# Nanobody substitutions against a Pseudoxanthomonas CBS domain protein

The target is a CBS domain protein from Pseudoxanthomonas.

Target sequence: MKVRDVMNPDACVVSLDDTAQQAATLMAENDIASLPVVDEGQLAGVVSDRDIALNVVAEGRSASTSVRDVMTSRAIYCIDDEDVDDVLSRMARLASNRLPVVDHGGKLVGILIRR

Starting nanobody, numbered sequentially along the chain: QVQLVETGGGLVQPGGSLRLSCTASGFSISNYGMTWYRQAPGKQRELVAVINPSGGRTNYTDSVRGRFTISRDNTKNMVYLQMNSLKPEDTAVYYCNVLGDDSWGQGTQVTVSS

Computed backbone of the complex, before any changes:
């Protein structure tokens, strides 16, 4: 059984040019700690509440600071045709409950959520 | 208290049908993939069916494909397994679960016997 069979295809995301304030607002509204960052549908990175706290607030930067300037560009992710059990085992080892899902071309196609 | 409760099992003759229900409480299932597993006596627990969060995508183990149908109702916080054309090899305790969770309910017994 494949990741695409169980993933949420409607991931909450931000773009590179969104602001830190917009990202934090989405995190608060959806009660989530991180968001995939996309560039024309391609996964570009992940931005977390920790990134915003450390790279914007602690540095005295404006809430209008671009997500591109605060995000982690080397995001951990999975491919939509990977075996579900293999990916769940990897998520457990990483202590991660949310993992971006891309297709083979790097397009964000969903998010895998575990409890 | 987070809880999943399976119901709808019973004794049925070969070729018969049963509908299993899974009721979730203490959390919403809306964002999770959901699963049905089964465990026959003396065997390992096996994955039977999966369903994505919206219910738009499903998959099955080969031995039940075309006979079993998984579905969900997120507004009622419930998951279902429709089991048709039942065979003696389908005899097991059936469990529902949230994708990736290690905790298990009591399950519901399905017995297919003439």

All structures here are models, so every effect on binding is a prediction rather than a measurement.

## 1. R57F

What does R57F, in the binder's CDR2, do to the starting design?

Predicted binding is greatly reduced. R57 forms a salt bridge with target D5 and hydrogen-bonds to the backbone of target R4, despite lying near that residue's positive charge. Phenylalanine can supply neither bond, which may explain why the mutant has no reliable pose.

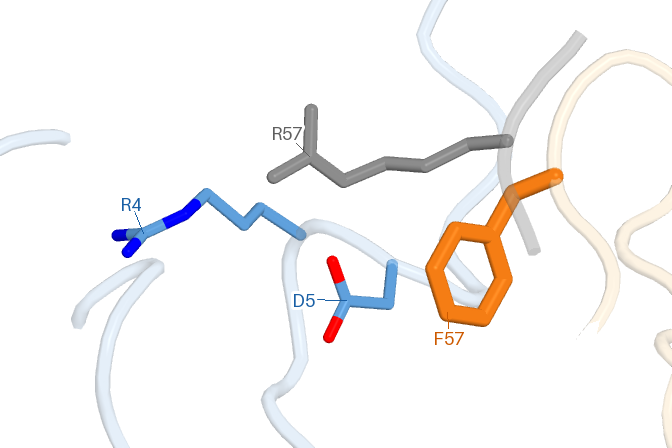
R57F beside target R4 and D5, with the old side chain gray, the new one orange and target residues blue. Only one of the repeated predictions is pictured each time, with dashes for its possible hydrogen bonds; some don't hold up in repeat predictions, and the text doesn't count them.

## 2. Y32W

How does Y32W, in CDR1, compare with the incumbent, still the starting design?

The predicted effect is negative. Both rings rest against target I113, R114 and R115, but tryptophan loses tyrosine's hydrogen bond to R115. Binder L99 gains a backbone hydrogen bond and binder D101 a salt bridge with that same arginine, apparently without making up the loss.

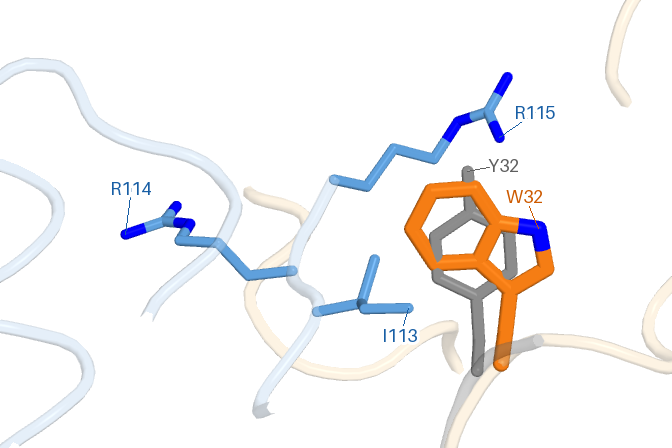
Y32W with target I113, R114 and R115.

## 3. R57D

What follows from reversing a CDR2 charge with R57D?

It is predicted to be severely damaging, and no dependable pose emerges. Aspartate might seem a match for target R4, but it is short and replaces the salt bridge to target D5 with likely repulsion.

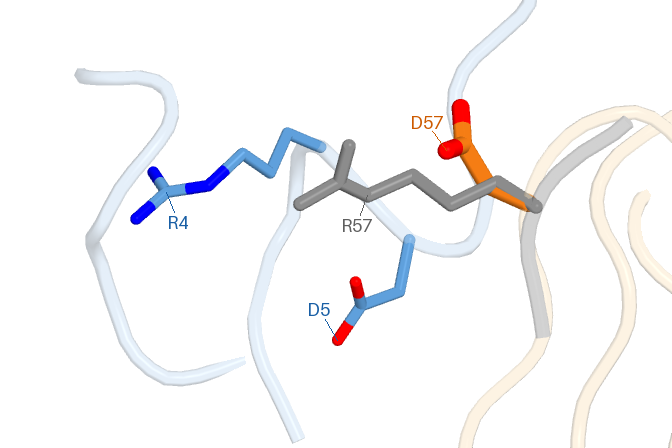
R57D near target R4 and D5.

## 4. I51K

How does the binder respond to I51K in CDR2?

The modelled interface deteriorates sharply, leaving no trustworthy pose. I51 only grazes target D5, so contacts do not explain this. The position usually faces a nanobody's core, where a charge could disturb the loop's support.

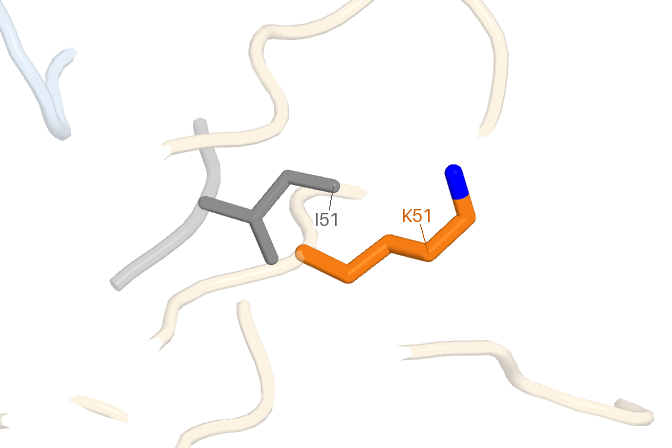
I51K, with no target residue close enough to be drawn.

## 5. Y32N, R57L, G100S

What happens when Y32N, R57L and G100S alter all three CDRs?

Together they are predicted to impair binding greatly, and the placement becomes uncertain. They remove the ring lying along target I113 to R115 and the arginine bonded to target R4 and D5, while enlarging a glycine that skirts target L88, R114 and R115. No single substitution can be blamed.

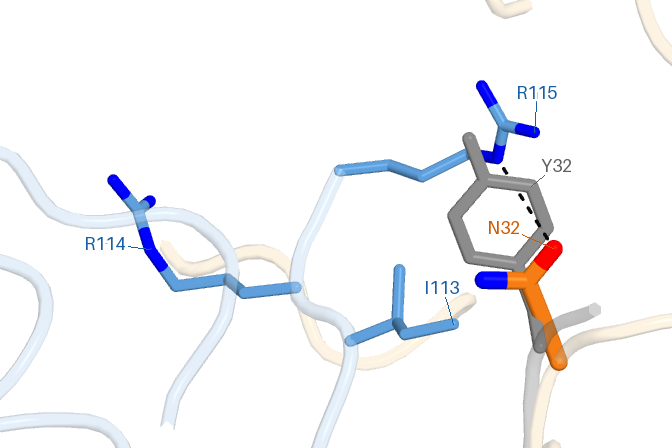
Y32N with target I113, R114 and R115.

## 6. Y32W, G33W, N52S

How do Y32W and G33W in CDR1 fare alongside N52S in CDR2?

Predicted binding is improved, and this mutant becomes the incumbent. G33 hardly reaches target V6, whereas W33 lies against it and hydrogen-bonds to its backbone. W32 keeps only its contact with target R115. S52 gives up asparagine's contact with target V6 and backbone bond to target D5.

Elsewhere, binder Y37 meets target D85, binder R57 bonds to the backbone of target M7, and binder D101 pairs with target R115. Binder P53 leaves target M7 and N8, and R57 escapes the nearby charge of target R4. The smaller serine may make room for W33, but neither substitution is tested alone.

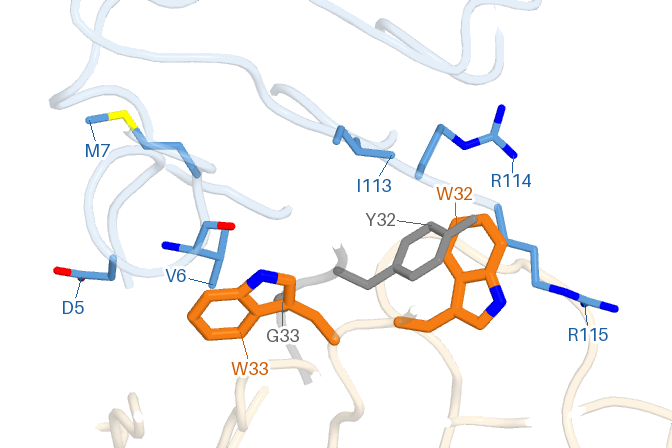
Y32W and G33W with target D5 to M7 and I113 to R115.

## 7. R57L, N59Q, L99K

What is the effect of R57L and N59Q in CDR2 with L99K in CDR3?

The predicted effect is strongly negative, with no settled pose. Leucine cannot reproduce R57's bonds to the backbone of target R4 and M7. Glutamine lengthens a side chain already hydrogen-bonded to target D5, and lysine brings charge to a nonpolar contact with target V6 and L88. Any of these could contribute.

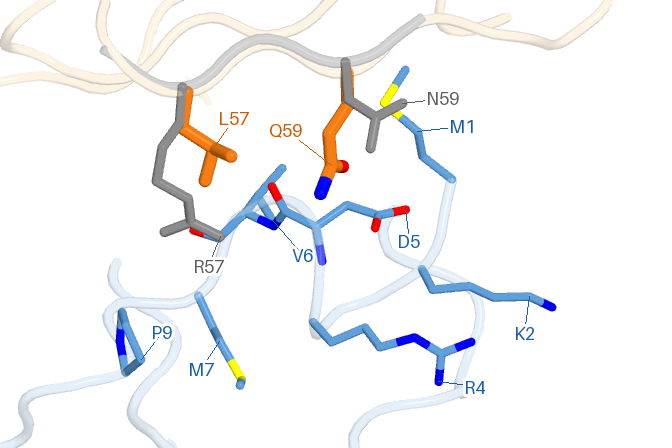
R57L and N59Q laid onto the earlier design's pose, near target M1, R4, D5 and M7.

## 8. W33D, N59H, L99M

How does the incumbent take W33D, N59H and L99M, one in each CDR?

The combination is predicted to be highly damaging. D33 merely brushes target V6 and I113, losing tryptophan's packing and hydrogen bond. H59 still touches target M1 and D5 but no longer bonds to D5, and binder R57 loses both bonds to the target backbone. M99 retains target V6 and L88 and adds a backbone bond to target R115, apparently too little to compensate.

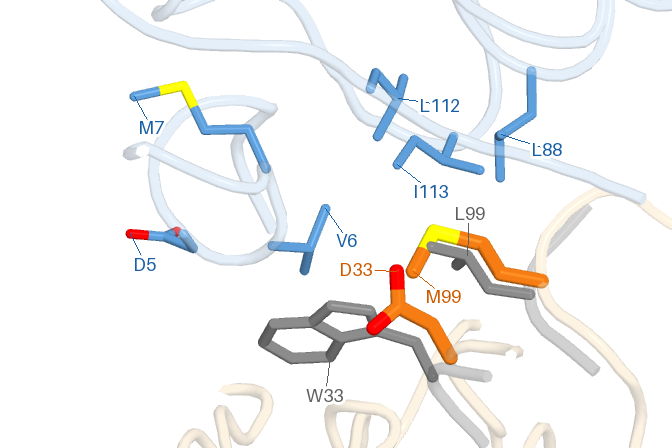
L99M and W33D with target residues including V6, L88 and I113.

## 9. W32Y

What does restoring the original CDR1 tyrosine, W32Y, do?

Predicted binding is reduced. Either ring contacts target R115, but tyrosine does not recover its earlier hydrogen bond, and the salt bridge from binder D101 to R115 disappears. Set beside mutant 2, this suggests that the preferred ring depends on its neighbours: tryptophan is favored once W33 and S52 are present.

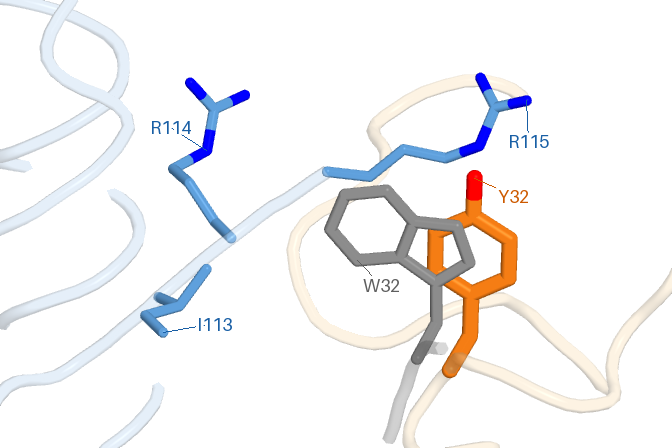
W32Y with target I113, R114 and R115.

## 10. V50L

What comes of adding one carbon in CDR2 through V50L?

It is predicted to impair binding severely, and the mutant cannot be placed with confidence. V50 nestles against target M1 and V6. Leucine is also hydrophobic, so its greater length or different branching is the likely problem.

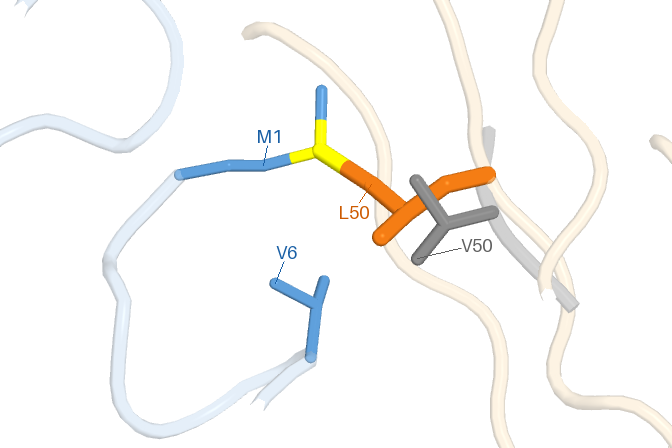
V50L against target M1 and V6.

## 11. W32E, N59H, G100I

Where do W32E, N59H and G100I, spread across the CDRs, leave the design?

Predicted binding is much reduced, without a credible pose. Glutamate could in principle pair with target R115, but it sacrifices the ring lying there. Histidine replaces a hydrogen-bond partner of target D5, and isoleucine adds bulk where G100's backbone bonds to target R114. Their separate costs are unresolved.

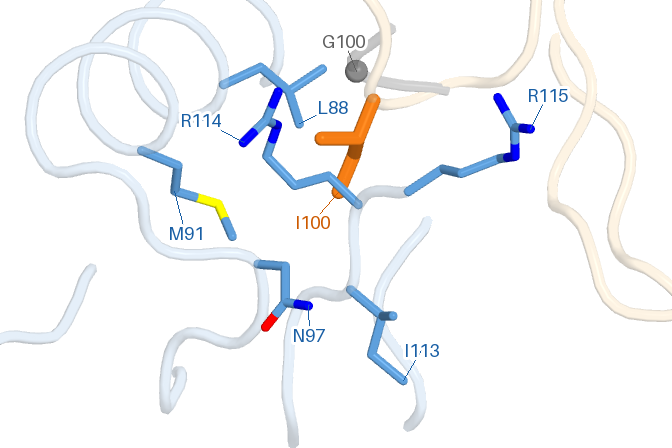
G100I laid onto the earlier design's pose, near target L88, M91 and I113 to R115.

## 12. R57D, N59R, G100L

What results from R57D and N59R in CDR2 plus G100L in CDR3?

The modelled interface deteriorates greatly, and no convincing pose remains. An arginine at binder position 59 might reach target D5, yet the mutant gives up R57's bonds to the target backbone and may crowd the approach to target R114. The three effects cannot be separated.

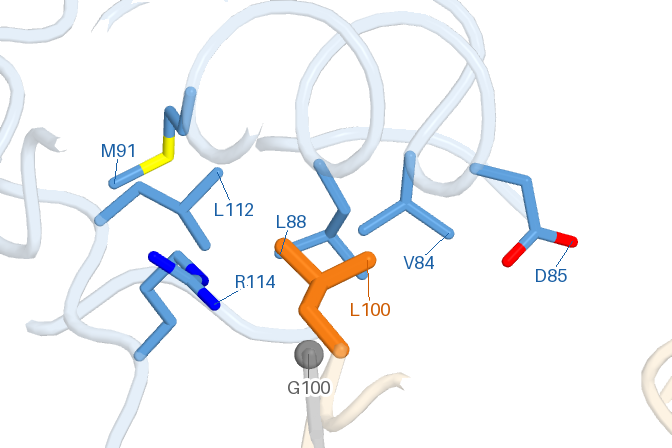
G100L laid onto the earlier design's pose, near target V84, D85, L88 and R114.

## 13. G100F

How does an aromatic ring in CDR3, G100F, affect the incumbent?

The predicted effect is strongly negative. F100 reaches target V84, L88, M91, L112 and R114, and binder W32, Y37 and L47 gain contacts too. However, the backbone bond to target R114 goes, binder Y37 loses its hydrogen bond and contact with target D85, and binder R57 releases the backbone of target R4. The ring seems to shift the binder, trading polar anchors for packing.

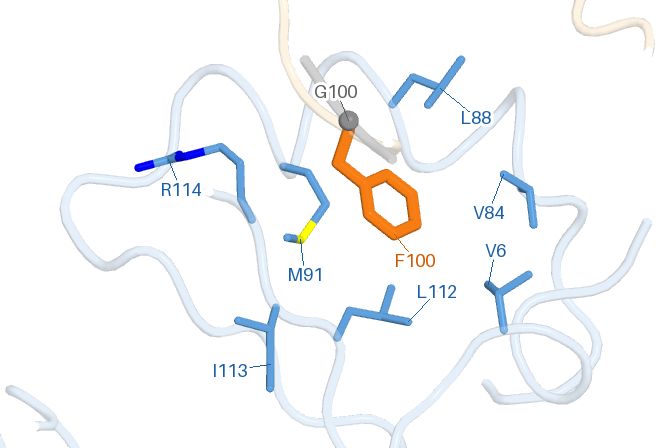
G100F among target residues including V84, L88, M91, L112 and R114.

## 14. G100A

What about just a methyl group at that position, G100A?

This is predicted to be very damaging, with no reliable placement. Since both alanine and phenylalanine fare poorly, the loop probably needs glycine's backbone freedom or close approach to bond with target R114.

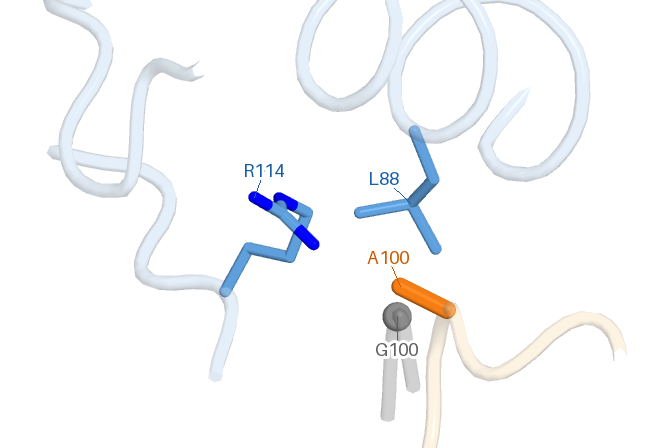
G100A near target L88 and R114.

## 15. S28T, N31D, W32Y

How do S28T, N31D and W32Y act together in CDR1?

Predicted binding is reduced. Binder positions 28 and 31 make no lasting target contact before or after. Y32 still meets target R115, but binder D101 loses its salt bridge. This mirrors mutant 9, suggesting that W32Y suffices to explain the decline.

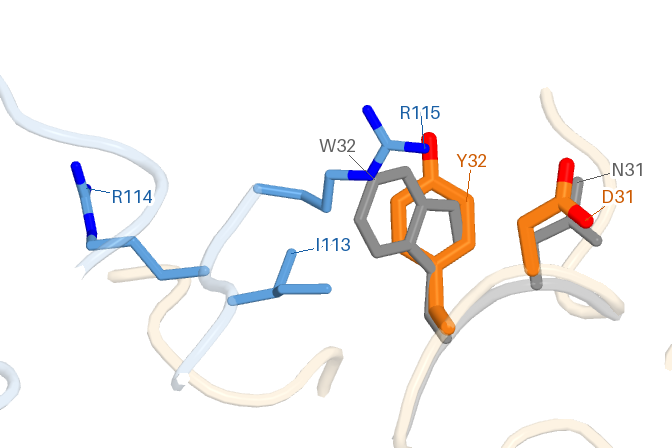
W32Y and N31D with target I113, R114 and R115.

## 16. F27L

What does exchanging a ring for a branched chain in CDR1, F27L, do?

It is predicted to be advantageous, and the mutant replaces the incumbent. F27, which lies against target R115 in the starting design, has only marginal contact after mutant 6. Leucine restores that packing, perhaps by fitting better along the arginine's nonpolar stem.

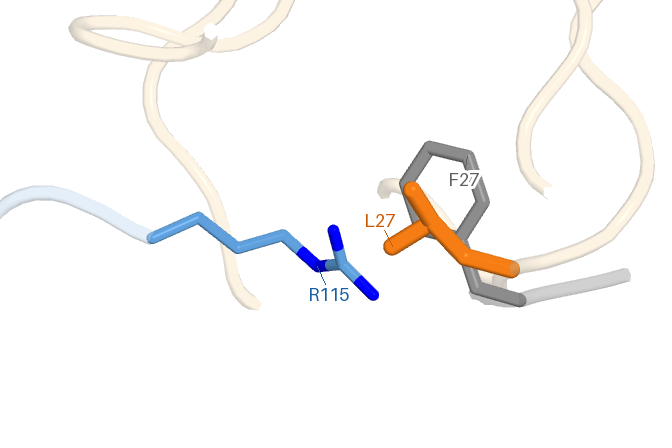
F27L beside target R115.

## What the target wants from a binder

The best design overall is mutant 16, carrying F27L, Y32W, G33W and N52S. Its predicted binding is greatly improved over the start, with moderate confidence in the modelled interface.

Final sequence: QVQLVETGGGLVQPGGSLRLSCTASGLSISNWWMTWYRQAPGKQRELVAVISPSGGRTNYTDSVRGRFTISRDNTKNMVYLQMNSLKPEDTAVYYCNVLGDDSWGQGTQVTVSS

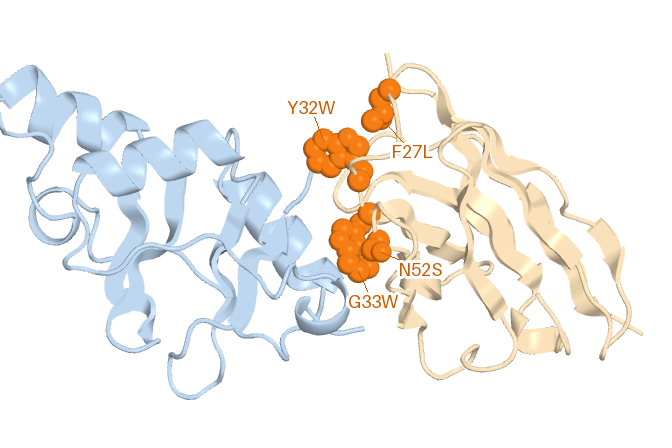
The final complex, with the target pale blue, the binder pale orange and side chains differing from the start as orange spheres.

The predictions favor close-fitting hydrophobic side chains over target M1, V6, V84 and L88, supplied by binder W33, L47, V50 and L99. Around target R115, they favor nonpolar packing from binder L27, W32 and V98, with a salt bridge from D101.

The favored polar anchors are binder R57 to the backbone of target M7, binder N59 to target D5, binder Y37 to target D85, and the backbone of binder G100 to target R114. Support for W33, N59 and L99 comes only from contacts and combined substitutions, while Y37, L47, V98 and D101 are never varied.

The models argue against replacing R57, enlarging V50, putting lysine at position 51 or adding a side chain at G100. Extra contacts appear to be a poor trade when they cost these polar anchors.